The target is the plasmid maintenance system killer protein from an unclassified Mesorhizobium.

Target sequence: MLTYFSYQRLSSSMKVRFARKIDALVETDQANSTGLPAGVIASARTKLQFIRGARDERDLRQWTSLHFKRLKGDTNECSIRLNDQYRMHFTLDSSCQPNEIEVTFIGDPH

Starting nanobody, numbered sequentially along the chain: EVQLVESGGGVVQPGGSLRLSCVASRIIFSLGAMAWYRQTPGNQRDWLATILKTGSEFYADSVKGRFTVSRDNAKNTVYLQMNSLRPEDTALYYCRDEDHEYWGQGTLVTVSS

A model of the two together, with the target as the first chain:
């Protein structure tokens, strides 16, 4: 009972896709082709695994150094911190269950 | 500035269990998100598990069902219960304060016959 229940909870976690093919490489054996520093690739992988396990925006806000925030403008874009210089941007659609995330940018936005 | 000290590592046979502890000291605030990583020689540190202040738990696929992270906020301590250990789990295990990005010194786990 508990084992099956635990699996079902985890399987209803956020759904992640990538707008740019280059960013999707971050989780593959071709991650060096992104041109991102190795530390940034490692940070992105960890945070994407966390995001896939998260149920909604509230989980993202509980990891304070993620610096999760919604970006201003006409989009529903959000940002999290990968390190001092690098960010991941994504759209978050909370009207869907599971919530859907589309990664739109991994890089240095400055 | 937080200081993290891991303990509980040791030598264990395949199929065995170990419980690691990470004690945080010099805390001016309550602990936030805490995580466990491990590292083998010549490799980057691999993320294993994160536990949020609320108690929500997140796991890498490689350890789901075998490892359990937990916390005792009154003791400023985070635990990693490792069951069904395999030789490939041999590594130096680190805890990390994910909110302030501090690392512990690590505790060695060796799984061998």
């Amino acid at each position: 009972m508990l084992t099956y229940f635990s699996y079902q909870r985890l399987s209803s976690s956020m759904k992640v896709r990538f707008a740019r093919k280059i960013d999707a490489l971050v989780e593959t054996d071709q991650a060096n082709s992104t041109g991102l520093p190795a530390g940034v690739i490692a940070s992105a992988r960890t945070k994407l695994q966390f995001i896939r396990g998260a149920r909604d925006e509230r989980d993202l806000r509980q990891w304070t150094s993620l610096h999760f925030k919604r970006l201003k403008g006409d989009t529903n874009e959000c940002s999290i911190r990968l390190n001092d210089q690098y960010r991941m941007h994504f759209t978050l659609d909370s009207s869907c269950q599971p919530n859907e995330i589309e990664v739109t940018f991994i890089g240095d936005p400055h | 500035e937080v200081q993290l000290v891991e303990s509980g590592g040791g030598v264990v046979q395949p199929g065995g269990s170990l419980r690691l502890s990470c004690v945080a000291s010099r805390i001016i605030f309550s602990l936030g998100a805490m995580a466990w990583y491990r590292q083998t020689p010549g490799n980057q540190r691999d993320w294993l598990a994160t536990i949020l202040k609320t108690g929500s738990e997140f796991y890498a696929d490689s350890v789901k069902g075998r490892f359990t992270v937990s916390r005792d906020n009154a003791k400023n301590t985070v635990y990693l219960q490792m069951n069904s250990l395999r030789p490939e789990d041999t590594a130096l295990y680190y805890c990390r304060d994910e909110d302030h990005e501090y690392w512990g010194q690590g505790t060695l786990v060796t799984v061998s016959s």

All structures and effects on binding described here are computed, and none has been tested experimentally.

## Trial 1: E101H

Q: What does E101H do in the binder's CDR3?

A: It underperforms the starting design, our initial reference, in silico. E101 forms a salt bridge with target R81, whereas histidine only grazes target S65. Losing that charge pairing is the likely cost.

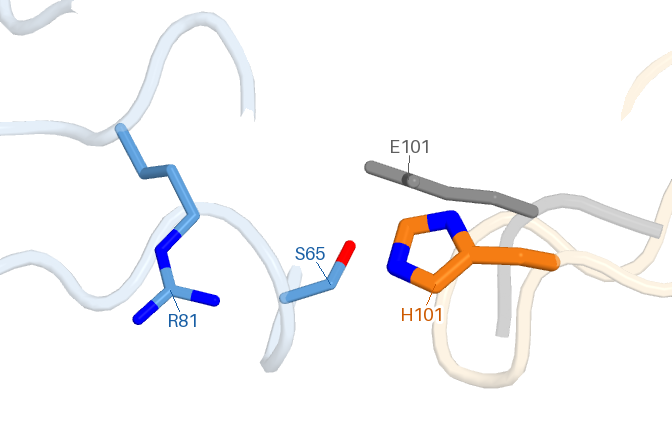
E101H with target S65 and R81, showing the old side chain in gray, the new in orange and target residues in blue. Each close-up shows one of several predicted models, with close polar atoms joined by dashes; the discussion ignores those that don't recur across predictions.

## Trial 2: T50F and L52Y

Q: How do two aromatics, T50F and L52Y, fare in CDR2?

A: The pair underperforms badly in silico, and no reliable complex is predicted. In the reference, binder T50 brushes target W63, and L52 rests against target F50, D59 and Q62. The rings may be too bulky, though neither is tested alone here.

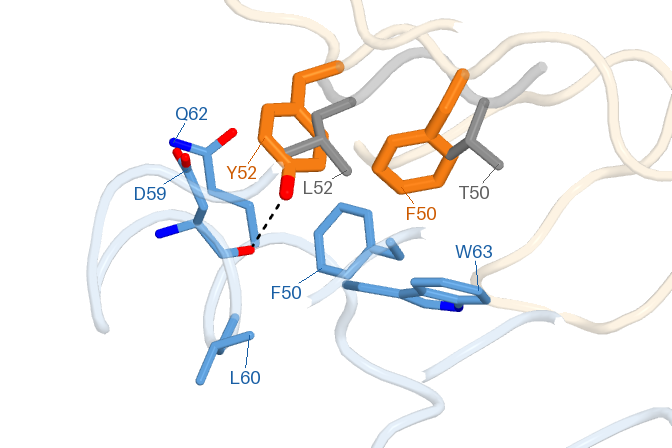
T50F and L52Y beside target F50, D59, Q62 and W63.

## Trial 3: L52I and F58L

Q: What about L52I with F58L, both in CDR2?

A: In silico, this variant falls far below the reference and has no dependable pose. Binder F58 lies against target F50, G53, A54 and D59, sharing part of that surface with L52. Both replacements are hydrophobic, so the trouble may be shape.

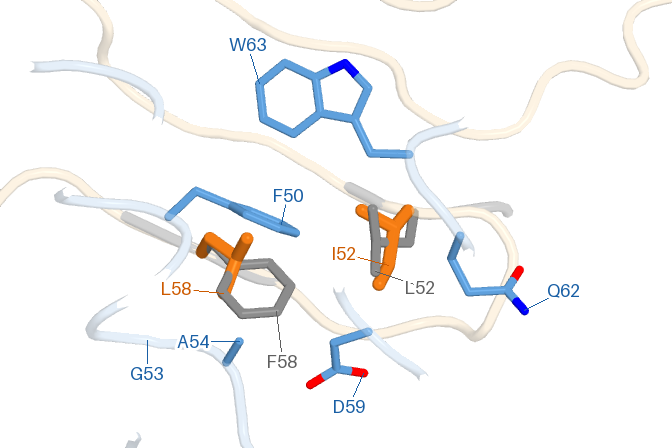
L52I and F58L laid onto the reference pose, near target F50, G53, A54 and D59.

## Trial 4: S56G and E98G

Q: What happens with S56G in CDR2 and E98G in CDR3?

A: The design underperforms by a wide margin in silico, with its placement left uncertain. Binder S56 only skims target R55 and D59, but E98 leans on target W63 and has backbone hydrogen bonding with W63 and S65. Glycine removes side-chain packing and could loosen either loop.

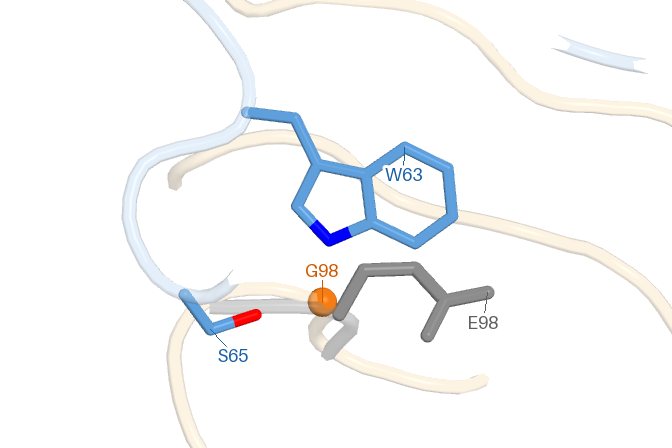
E98G laid onto the reference pose, with target W63 and S65.

## Trial 5: E98K

Q: How does a charge reversal, E98K, affect the binder?

A: It heavily underperforms in silico, and the prediction settles on no convincing pose. Lysine keeps a long side chain, so length alone seems insufficient beside target W63 and S65. Glutamate's acidic tip may matter.

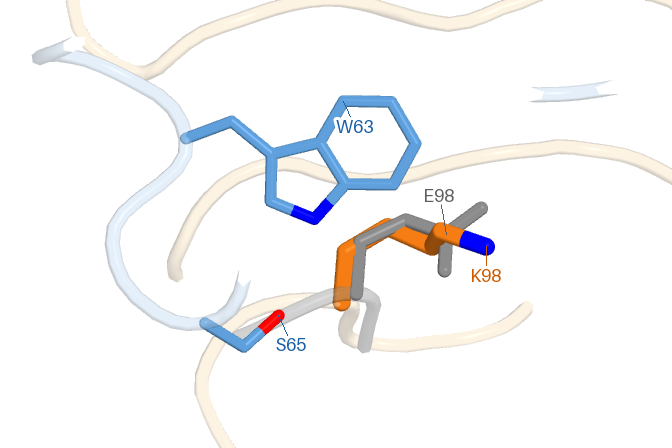
E98K laid onto the reference pose, next to target W63 and S65.

## Trial 6: F58P

Q: What comes of F58P in CDR2?

A: It outperforms the reference by a wide margin in silico and takes its place. Proline keeps phenylalanine's contact with target F50 and G53 but gives up A54 and D59. Meanwhile, binder W47 and T50 now press against target F50, and binder T54 gains a hydrogen bond to target D59. The compact, rigid ring plausibly lets its neighbors settle closer to the target's helices.

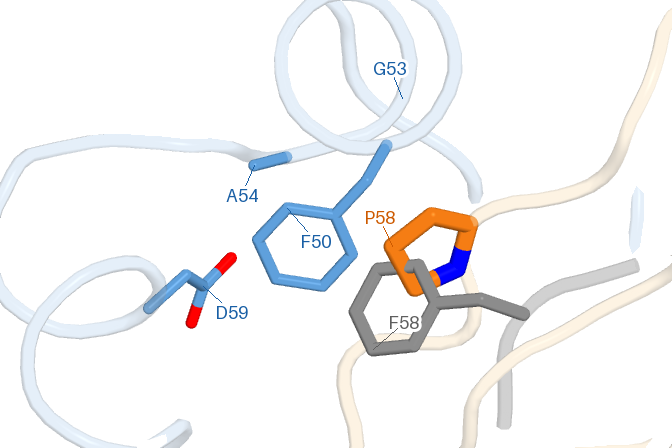
F58P with target F50, G53, A54 and D59.

## Trial 7: A33I and E57D

Q: How does the binder respond to A33I in CDR1 plus E57D in CDR2?

A: Together they underperform severely in silico, yielding no trustworthy complex. Binder A33 sits against target W63, while E57 has no consistent partner. Isoleucine could crowd the tryptophan, but an effect of the shorter acid on CDR2 cannot be excluded.

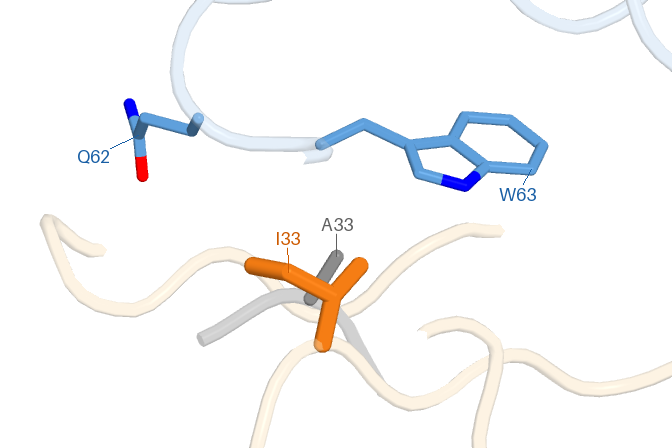
A33I beside target Q62 and W63.

## Trial 8: T54S and P58T

Q: What do T54S and P58T do to CDR2?

A: The variant greatly underperforms in silico. Binder T54 hydrogen-bonds to target D59 and touches Q62, whereas serine bonds to Q62 instead. Threonine at binder position 58 still meets target F50 and G53. Elsewhere, binder W47 loses target F50, and binder D99 loses a hydrogen bond to target T64. Giving up proline's rigidity might explain these wider losses, but the substitutions are not separated.

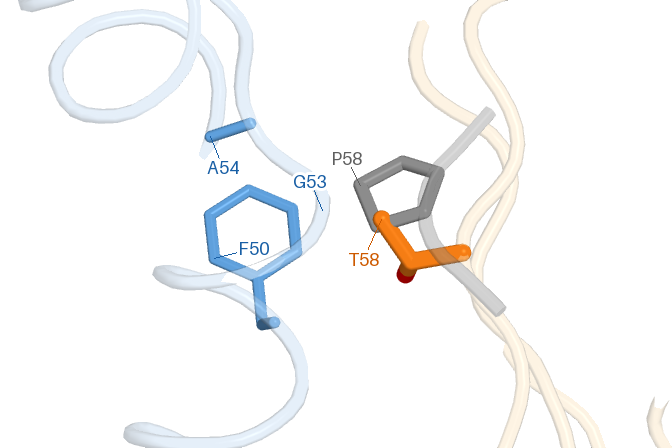
P58T against target F50, G53 and A54.

## Trial 9: S56E

Q: What is the effect of S56E in CDR2?

A: It lands far behind the reference in silico, without a credible pose. Binder S56 now hydrogen-bonds to target D59. Glutamate cannot normally donate that bond, and its negative charge probably repels the aspartate.

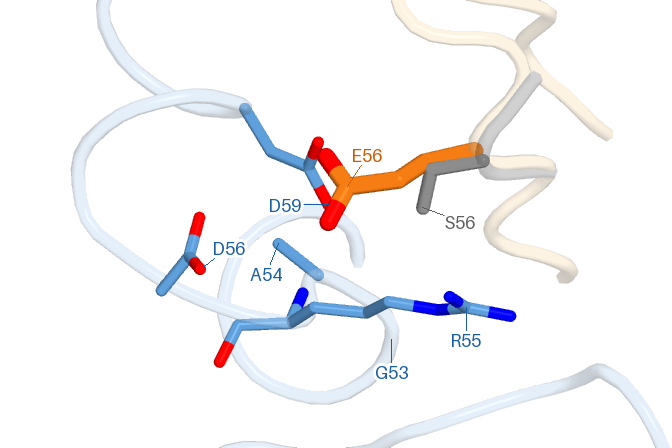
S56E laid onto the reference pose, near target R55, D56 and D59.

## Trial 10: E101R

Q: How does E101R fare in CDR3?

A: Arginine underperforms in silico. In this reference, binder E101 only grazes target S65, but arginine brings a positive charge close to target R81. Together with E101H, this suggests that an acid suits the neighborhood even without a steady salt bridge.

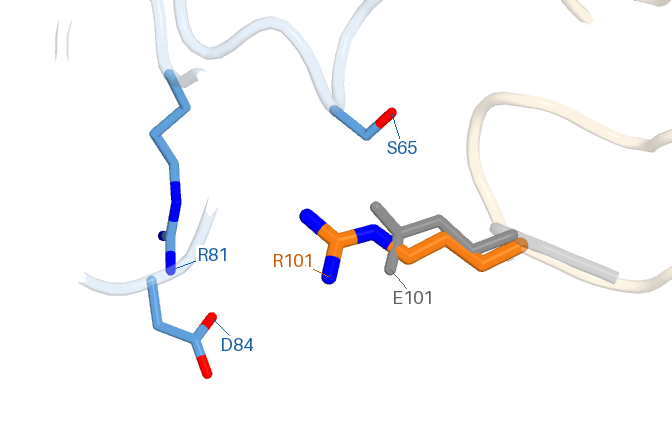
E101R with target S65, R81 and D84.

## Trial 11: L52I and E101Q

Q: What if the binder carries both L52I and E101Q?

A: It underperforms sharply in silico, and no reliable pose emerges. Isoleucine moves the branch of the side chain facing target F50, D59 and Q62, while glutamine removes the charge near target S65. Both variants containing L52I fare poorly, which casts suspicion on it without isolating it.

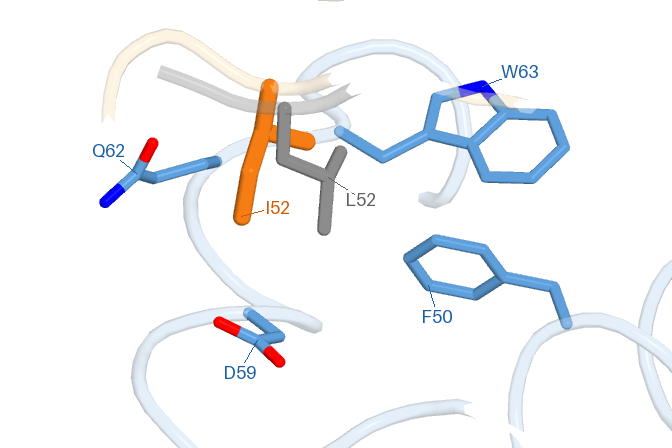
L52I among target F50, D59, Q62 and W63.

## Trial 12: D99V

Q: What does the hydrophobic substitution D99V do in CDR3?

A: It outperforms in silico and becomes the reference. Aspartate packs against target T64 and hydrogen-bonds to its side chain and backbone, while valine retains only backbone hydrogen bonding there. The pose shifts, bringing new backbone hydrogen bonds between binder K53 and target Q62, and between framework D61 and target Q49, which also pack together. The benefit may come from this repositioning.

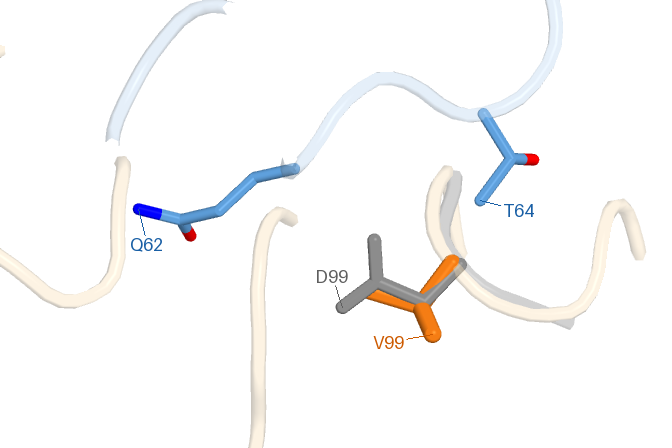
D99V with target Q62 and T64, the old binder laid onto the new pose.

## Trial 13: T54D

Q: How does T54D play out in CDR2?

A: In silico it underperforms drastically, leaving the complex unresolved. Binder T54 touches target D59 and hydrogen-bonds to it. As with S56E, replacing a hydroxyl with an acid likely turns attraction into repulsion.

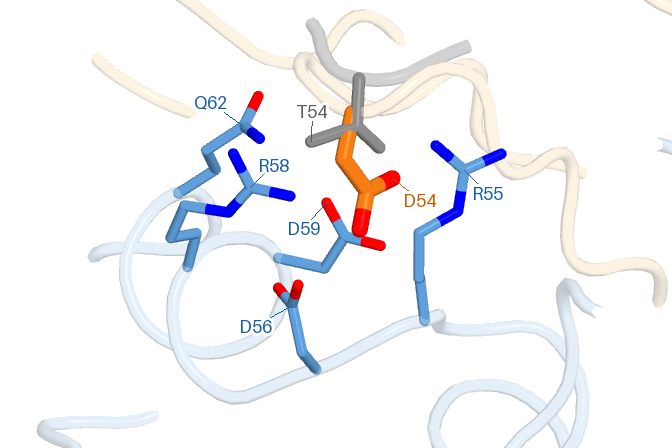
T54D laid onto the reference pose, near target D56, R58, D59 and Q62.

## Trial 14: L52F and S56E

Q: What follows from combining L52F and S56E in CDR2?

A: The combination substantially underperforms in silico, with no dependable pose. Phenylalanine adds bulk where leucine meets target F50, D59 and Q62, and glutamate removes serine's hydrogen bond to D59. S56E has already fared poorly alone, so this says little about L52F.

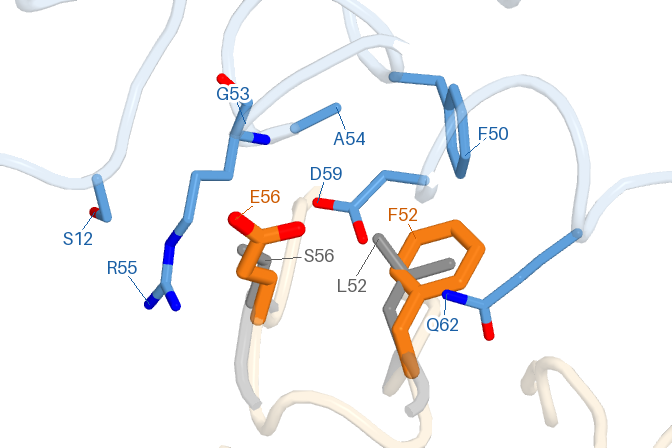
L52F and S56E laid onto the reference pose, with target F50, R55, D59 and Q62.

## Trial 15: T54S and E57T

Q: What about T54S alongside E57T in CDR2?

A: This pair outperforms in silico and is carried forward as the reference. Serine keeps the hydrogen bond to target D59 while shedding threonine's packing against it. Binder residue 57 just brushes target G53 before and after. The contacts do not explain the gain, and neither substitution can take sole credit.

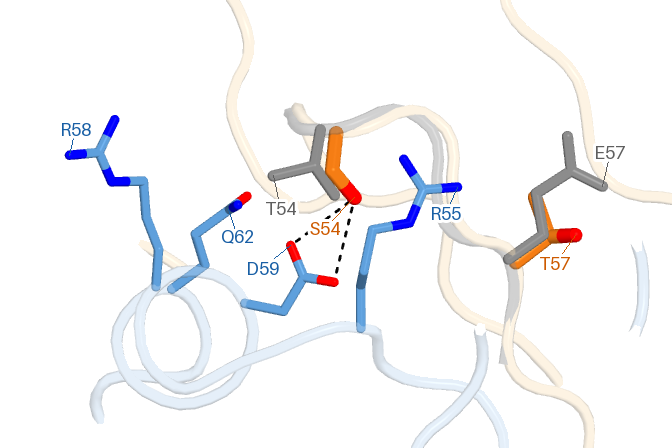
T54S and E57T near target R55, R58, D59 and Q62.

## Trial 16: T50K and V99I

Q: How do T50K in CDR2 and V99I in CDR3 fare?

A: They underperform dramatically in silico, and the binder cannot be placed with confidence. Binder T50 rests on target F50, while V99 touches target Q62 and has a backbone hydrogen bond with T64. Lysine could bury a charge against the aromatic ring, and isoleucine could crowd its site.

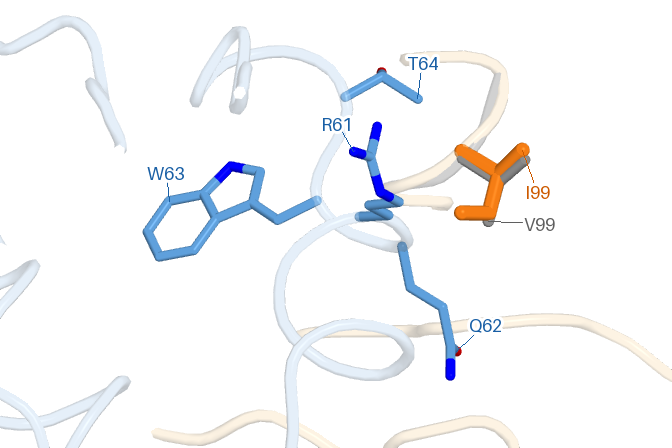
V99I laid onto the reference pose, beside target Q62, W63 and T64.

## Trial 17: L52F

Q: What does L52F do by itself?

A: It strongly underperforms in silico. Phenylalanine contacts target F50, A54, D59 and Q62, just as leucine does, but CDR3 residue R96 loses its hydrogen bond to target S65. The larger ring may nudge the binder enough to disturb that separate contact.

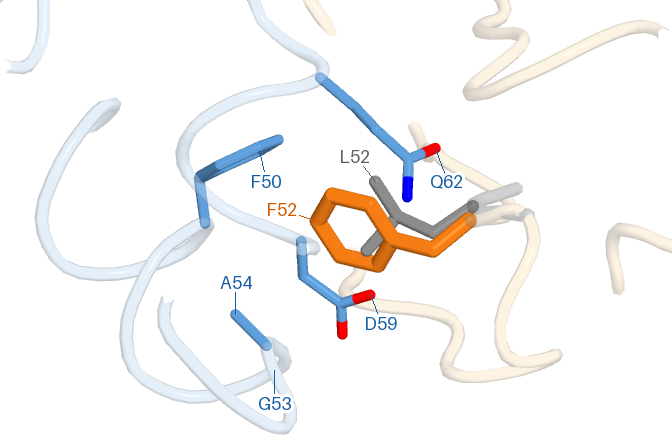
L52F with target F50, A54, D59 and Q62.

## Trial 18: T50S

Q: What happens when T50S removes a methyl group from CDR2?

A: The design underperforms by a large margin in silico. Serine still touches target F50, and binder S56 picks up a hydrogen bond to target D59. However, backbone hydrogen bonds disappear between binder A33 and target Q62, and between binder V99 and target T64. The methyl may help seat the binder so that these can form.

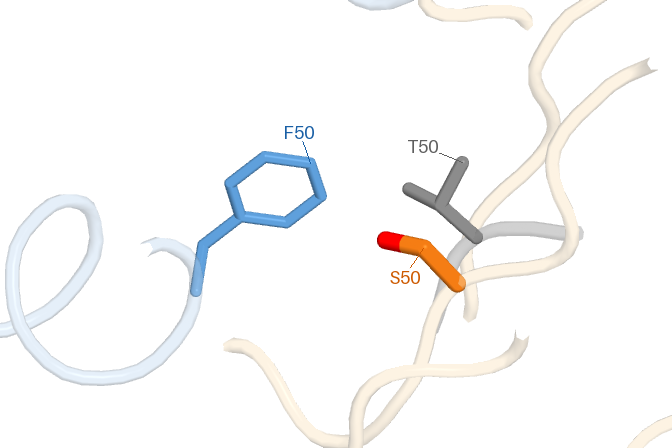
T50S against target F50.

## Trial 19: T50Y

Q: And what does T50Y do at the same position?

A: Tyrosine falls far short of the reference in silico, producing no reliable pose. Its ring probably cannot fit where threonine meets target F50. With serine also faring poorly, the site appears to demand a close match in size.

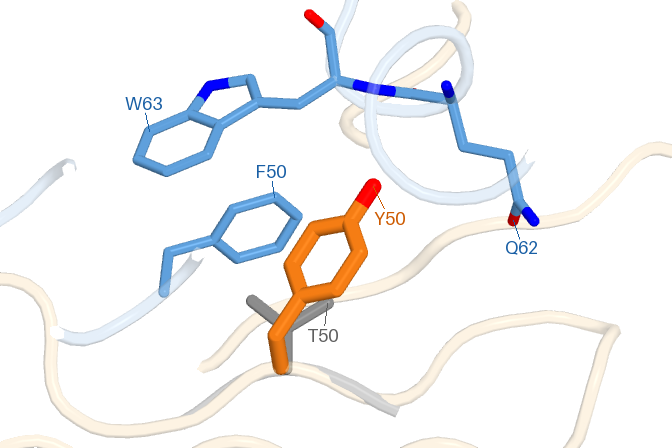
T50Y laid onto the reference pose, with target F50, Q62 and W63.

## What this target wants

The best design overall comes from trial 15 and carries T54S, E57T, F58P and D99V. It far outperforms the start in silico, and its interface is predicted with confidence.

Final sequence: EVQLVESGGGVVQPGGSLRLSCVASRIIFSLGAMAWYRQTPGNQRDWLATILKSGSTPYADSVKGRFTVSRDNAKNTVYLQMNSLRPEDTALYYCRDEVHEYWGQGTLVTVSS

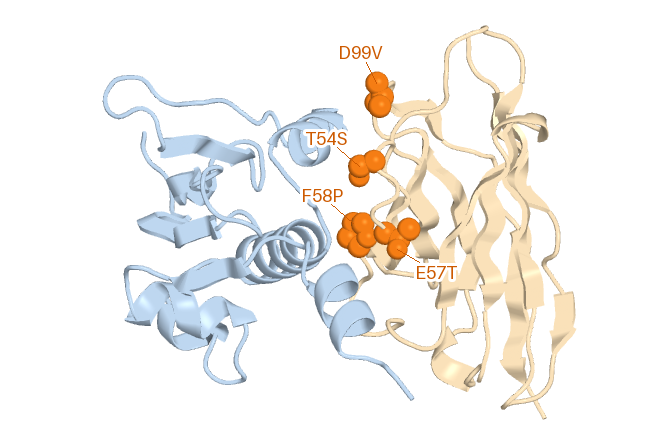
The final complex, with the target pale blue, the binder pale orange and side chains that differ from the start as orange spheres.

The predictions favor a snug fit around target F50, supplied by binder W47, T50, L52 and P58. That means a small branched residue at 50, leucine at 52 and compact proline at 58, the only substitution to give a large gain alone. Framework W47 and D61 extend the interface to target Q49, with W47 also reaching T46.

Near target D59, the predictions favor small hydroxyl side chains at binder positions 54 and 56. Binder A33 and K53 make backbone hydrogen bonds with target Q62, and CDR3 holds the stretch from W63 to S65 through R96, E98, V99 and E101. Here the preference is for valine over aspartate at 99, and for keeping glutamate at 98 and 101.

The modeled results argue against acids facing target D59, positive charge at binder 98 or 101, aromatic rings at binder 50 or 52, and trimming binder T50 to serine.